User: The target is a DUF2059 domain-containing protein from Vibrio: MLLVLPLHVMASEETKLEKLSELLEIMDMDAIVETIHAQVNEVTIQASKELNVSESKQAIIEQYYQDVNQMLREEVSWAKLKPMTMDVYMRQFTEAEISAMLAFYQTDEGQSILKKMPQVTQESMILSQTMMQNLAPRLQARIKQLHADIEEQ

The starting design is a 64-residue minibinder: PPGLPRRERAAILFMIGFILQAIGESLVERAESSDEEDREILRKLARRIFRYAEPAFERARALL

The two are predicted to dock like this:
């Protein structure tokens, strides 16, 4: 179904899209995506170390991970994520709100916040992962006992 | 505010979980076409990867 819109309404949407694209670029979205890939790479390295295989098999596993990580970097990239992210932002925010965010991130404080966001995100992910590694086996053991108790009833 | 960074962190953790699950599924698929020695190694690795994906999903849901 083709929507018939006035030309100035379509031009206004193009202006909003341009501002949103600029906003997402200065919000350092590439760095956030890179943080995701770095965390995945850390997990794959840790998993391969836990296998305790020979040094020659370790090298084969690492080459496989390099190939897979390259493929995933191409498939899960900001270039691929940006259109979907823009669609969400276009639905959730007005042009005025996007303009205000853009103006804020252009200030000295906005720039300082943008430079710090990747590190804050990474540290938050590490803290969350550490908490779950310490808690998960205890929680799983308690859930297993609960299931056993329910079955005895 | 705790809610705003919490939802962003949840989305990142969901993405990590999905990527790890995709890696694990890829390892299983590659194991099916590998010789017996590599097949066992790849299957063990896939199980380890899936186990790492599980807490990422759990942490993401806990933030919502």
């Amino acid at each position: 179904m083709l929507l018939v819109l006035p030309l100035h309404v379509m031009a206004s949407e193009e202006t909003k899209l341009e501002k949103l694209s600029e906003l997402l670029e200065i919000m350092d979205m590439d760095a956030i995506v890179e943080t995701i890939h770095a965390q995945v790479n850390e997990v794959t390295i840790q998993a391969s170390k836990e296998l305790n295989v020979s040094e020659s098999k370790q090298a084969i596993i690492e080459q496989y991970y390099q190939d897979v990580n390259q493929m995933l970097r191409e498939e899960v990239s900001w270039a691929k994520l940006k259109p979907m992210t823009m669609d969400v932002y276009m639905r959730q925010f007005t042009e005025a709100e996007i303009s205000a965010m853009l103006a804020f991130y252009q200030t000295d404080e906005g720039q300082s916040i943008l430079k710090k966001m990747p590190q804050v995100t990474q540290e938050s992910m590490i803290l969350s992962q550490t908490m779950m590694q310490n808690l998960a086996p205890r929680l799983q053991a308690r859930i297993k006992q609960l299931h056993a108790d329910i079955e005895e009833q | 505010p705790p809610g705003l960074p919490r939802r962003e962190r949840a989305a990142i953790l969901f993405m990590i979980g999905f990527i790890l699950q995709a890696i694990g599924e890829s390892l299983v698929e590659r194991a099916e076409s590998s010789d017996e020695e590599d097949r066992e190694i790849l299957r063990k690795l896939a199980r380890r990867i899936f186990r790492y994906a599980e807490p990422a999903f759990e942490r993401a849901r806990a933030l919502l």

Where does it sit?

Model: Its two helices lie against a largely helical, hydrophobic surface. The first covers target I32, I36, V40, Y64 and L72, while the second meets target A47 and L51 and forms salt bridges with E50 and K57. All structures and binding outcomes here are predictions from a modeled interface, not measurements.

User: What does R9L do?

Model: Binder R9, in the first helix, has no consistent target contact. The change brings a large predicted gain, and this design becomes the current lead. L9 nestles against target M117, V120 and T121, a mostly nonpolar patch that probably suits leucine better than a charged arginine.

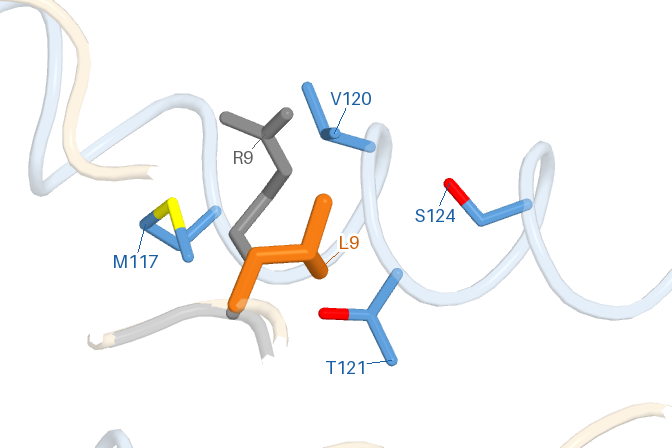
R9L beside target M117, V120 and T121, with the old side chain overlaid in gray, the new one in orange and target residues in blue. Only one of the repeated predictions is pictured each time, with dashes for its possible hydrogen bonds; only those that persist from model to model count as bonds in the text.

User: What about Y52K with R59L?

Model: In the second helix, Y52 touches target V43, Q46, A47 and Q129 and hydrogen-bonds to E50, while R59 only grazes target S124 and S128. The calculation strongly disfavors the pair. L59 settles against both serines, but K52 retains only target V43 and A47. Losing the tyrosine's broad ring and hydrogen bond is a plausible cause, though neither change is tested alone.

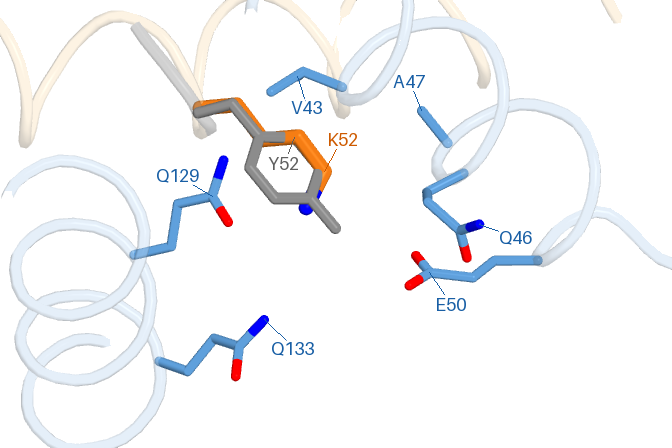
Y52K with target V43, Q46, A47, E50 and Q129.

User: And E37R?

Model: Binder E37, in the second helix, just brushes target K57. The result is a large predicted loss. R37 cannot be placed reliably, so contacts offer no explanation. Repulsion from the target's lysine is one possibility.

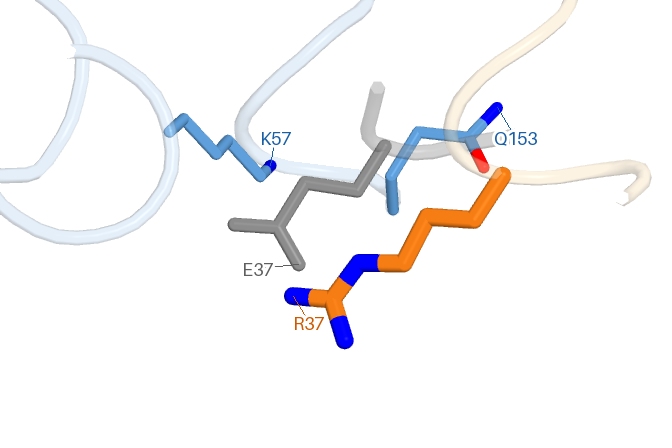
E37R with target K57 and Q153.

User: How does L20F fare?

Model: L20, in the first helix, rests on target V40 and V43. This change is expected to hurt. F20 keeps both and adds target M125, but binder L9 loses target M117 and T121, and binder I16 loses target Q39. The bulkier ring may shift the helix away from useful packing.

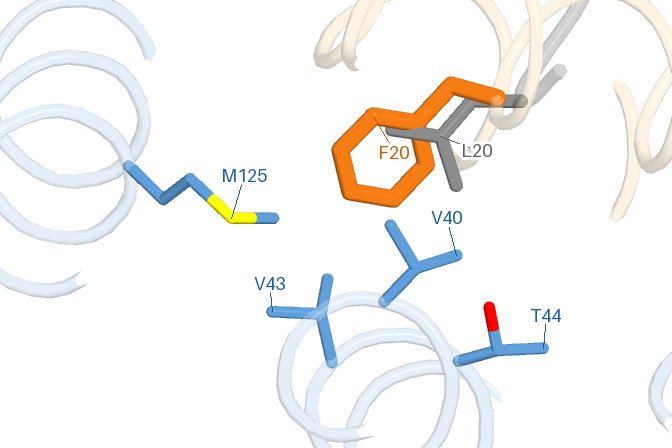
L20F among target V40, V43 and M125.

User: What happens with L45F and A56I together?

Model: Both are in the second helix, where L45 touches target A47, L51 and Y65, and binder A56 touches target M125. The calculation favors this design, so both changes join R9L in the current lead. F45 keeps its partners and adds target T44, S48 and I61, while I56 stays on target M125. The ring seems to fill a roomy hollow more completely, but either change could supply the gain.

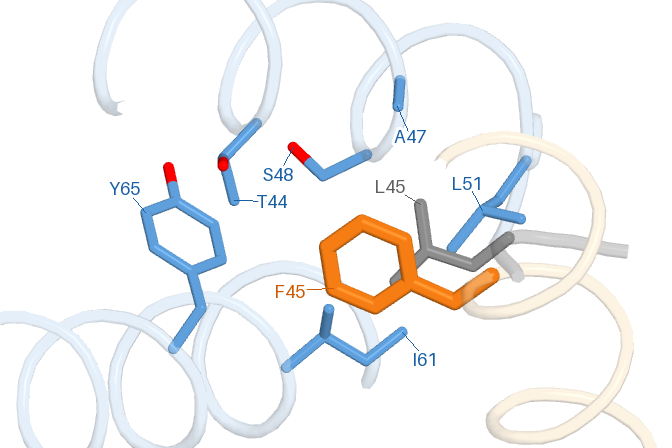
L45F among target T44, A47, S48, L51, I61 and Y65.

User: What does K44E do?

Model: Binder K44, in the second helix, leans on target L51. Predicted binding is about the same, so the current lead keeps lysine. E44 touches the same leucine, suggesting that this contact depends on the side chain's carbon stem more than its charge.

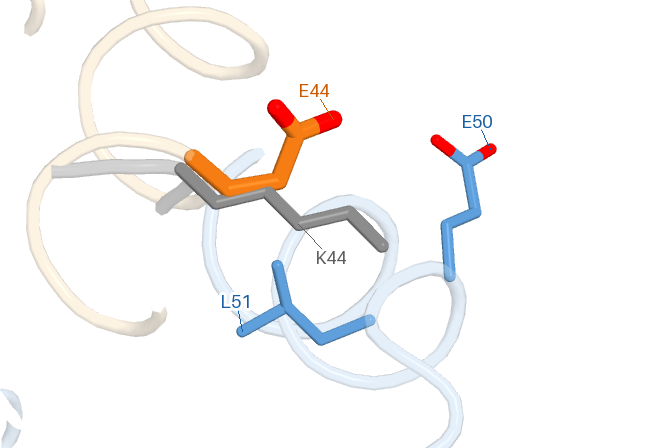
K44E beside target E50 and L51.

User: And P5V?

Model: P5, near the start of the first helix, contacts target I113. The change gives a predicted gain and is carried forward. V5 touches both I113 and F104 on the target, probably extending the hydrophobic packing. It also restores the backbone NH that proline lacks.

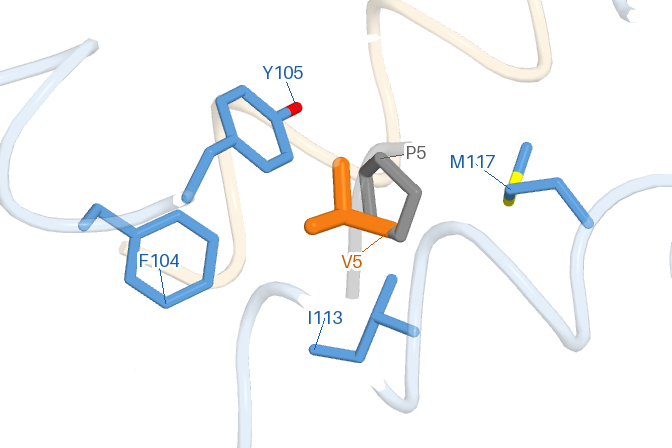
P5V near target F104, Y105 and I113.

User: How about R30D?

Model: R30, late in the first helix, lies against target Y64. The calculation shows no clear preference, and arginine stays. D30 hydrogen-bonds to that tyrosine and binder E37 forms a salt bridge with target K57, but binder S26 loses its hydrogen bonds to the tyrosine. These shifts may roughly cancel.

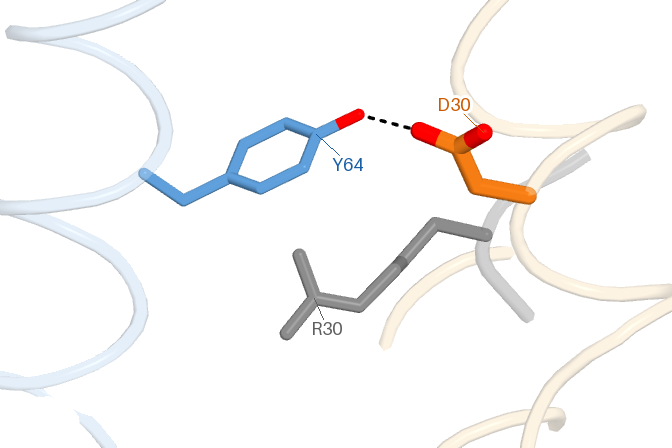
R30D beside target Y64.

User: What comes of I12F?

Model: I12, in the first helix, sits against target I32 and I36. Phenylalanine is disfavored by the calculation. F12 keeps both partners and adds target M117, so the contacts do not explain the loss. A rigid, bulky ring may fit this space awkwardly.

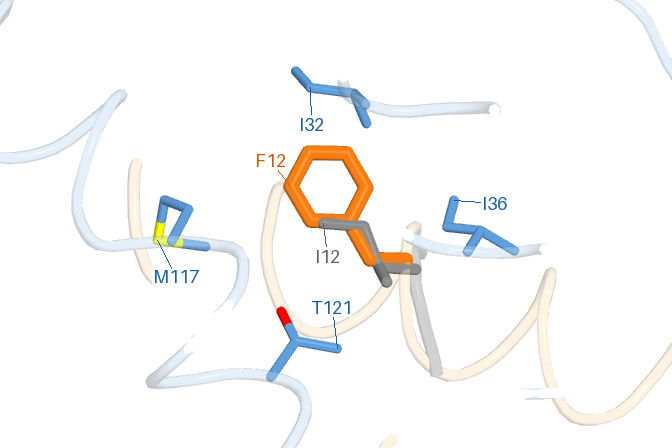
I12F among target I32, I36 and M117.

User: And I19H with I23M?

Model: Along the first helix, I19 touches target V40 and binder I23 touches target L72. The pair is predicted to be roughly neutral and is not kept. H19 adds target I36, L72 and V76, while M23 moves to target T44, Y65 and V68. However, binder I12 loses target I36 and binder I16 loses target V40, so packing may be redistributed without improving.

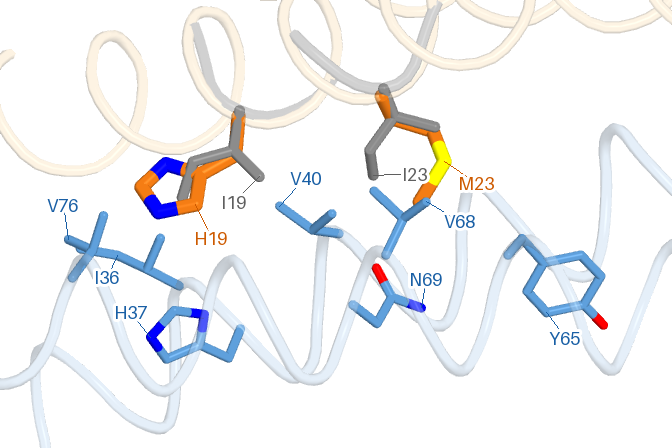
I19H and I23M with target I36, V40, Y65, V68 and V76.

User: What about P1S?

Model: P1, in the binder's opening loop, touches target F104. The prediction hardly moves, and proline remains. S1 meets the same ring, so this contact apparently does not require proline.

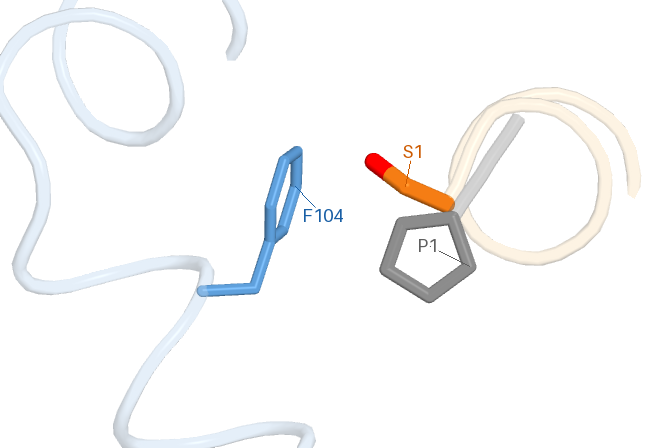
P1S beside target F104.

User: How does R30L fare?

Model: In the current lead, R30 still rests on target Y64. Leucine produces a predicted loss. L30 keeps that contact, but hydrogen bonds disappear between binder E8 and target Y105, and between the backbone of binder S26 and target Y64. The latter also disappears with the neutral R30D, so a likelier explanation is that position 30 prefers a polar side chain.

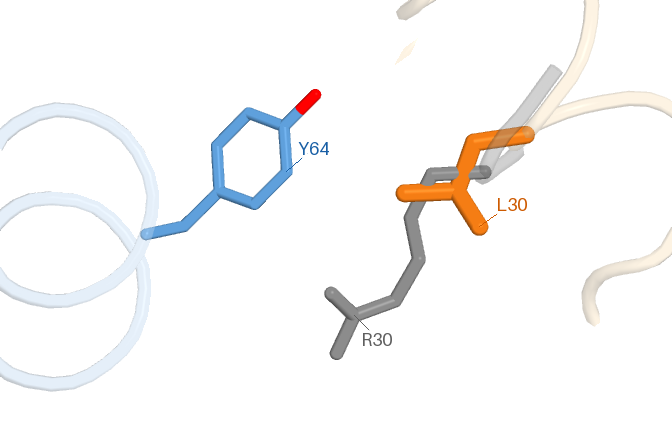
R30L beside target Y64.

User: What does I16F do?

Model: I16, midway along the first helix, contacts target I36, Q39, V40 and M125. The calculation disfavors this design. F16 adds target V43 and Q129, but binder V5 loses target I113, binder L9 loses target T121, and binder Y52 loses a backbone hydrogen bond to target Q129. As at position 20, extra bulk may disturb packing farther away.

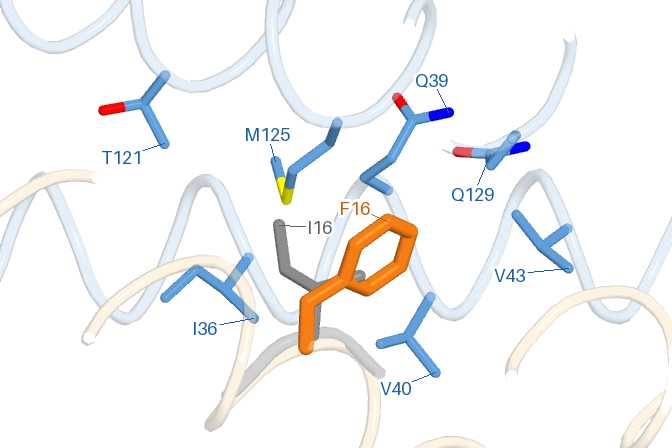
I16F among target I36, Q39, V40, V43, M125 and Q129.

User: And E8Y?

Model: E8, in the first helix, hydrogen-bonds to target Y105. The change is expected to hurt. Y8 gives up that bond and lies against target M27, I32, L114 and M117. The added nonpolar contact apparently fails to repay the lost polar interaction.

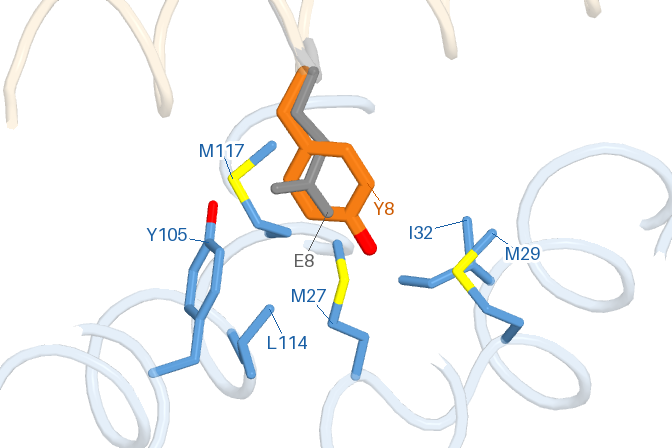
E8Y with target M27, I32, Y105, L114 and M117.

User: What if R30D and K44E are combined?

Model: Binder R30 and K44 touch target Y64 and L51, respectively. Predicted binding is essentially unchanged, and the current lead stands. D30 again hydrogen-bonds to the tyrosine and E44 stays on the leucine, while binder S26 loses its backbone hydrogen bond. Each charge reversal is tolerated alone, and combining them reveals no benefit.

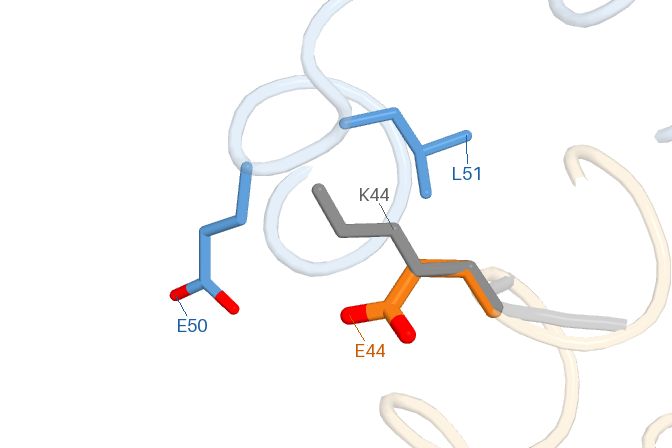
K44E with target E50 and L51.

User: What happens with I12R?

Model: Binder I12 still contacts target I32 and I36. Arginine is expected to help, and this design becomes the current lead. R12 keeps both partners and adds target M117, while binder P1, L4 and E8 gain contacts with target A100, F104 and M117, respectively. The disfavored F12 reaches the same three residues as R12, so those contacts cannot explain the difference. Perhaps arginine's flexible stem fits where a ring cannot, leaving its charged tip in water.

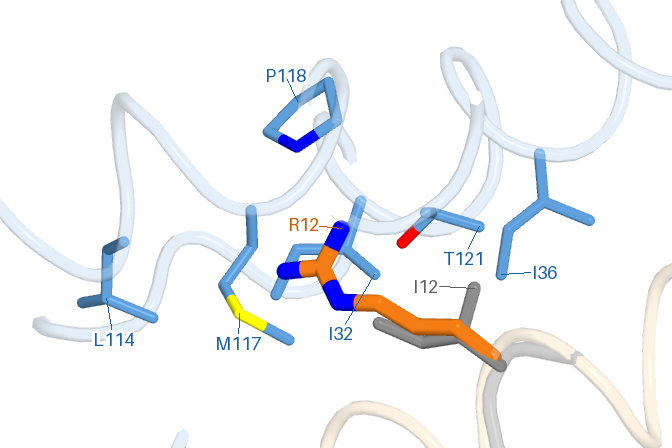
I12R among target I32, I36 and M117.

User: Which design is best overall?

Model: The one carrying P5V, R9L, I12R, L45F and A56I. It shows a large predicted gain over the start, with a confidently modeled interface.

Its sequence is: PPGLVRRELAARLFMIGFILQAIGESLVERAESSDEEDREILRKFARRIFRYAEPIFERARALL

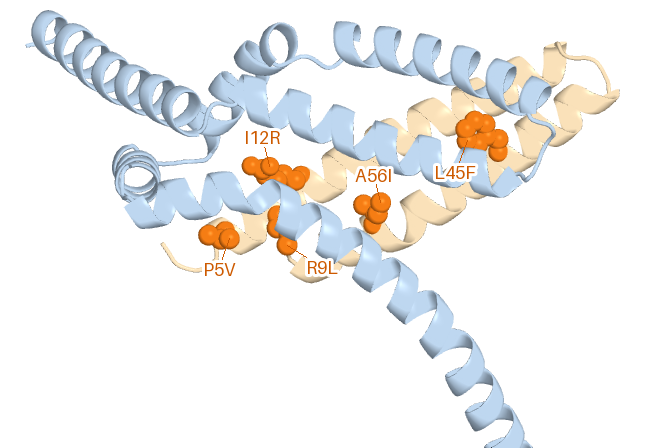
The final complex, with the target in pale blue, the binder in pale orange and the changed side chains as orange spheres.

User: So what does this target want from a binder?

Model: The predictions favor hydrophobic coverage with side chains sized to each spot. Early in the first helix, that means leucine at 9 against target M117, V120 and T121, valine at 5 against target F104 and I113, and arginine at 12 over isoleucine or phenylalanine. Binder I16 and L20 cover the patch around target V40 and are favored over phenylalanine.

On the second helix, F45 and I56 are favored as a pair, the ring lying among target A47, L51, I61 and Y65. Binder Y52 and R48 engage target E50, and binder E37 and D38 provide acidic neighbors for target K57.

The predictions argue against aromatic replacements at binder positions 8, 12, 16 and 20, arginine at 37, leucine at 30, and Y52K combined with R59L. Positions 1 and 44 tolerate the changes tried. A side chain that touches more of the target is not necessarily favored, so judge each change by what happens across the whole interface.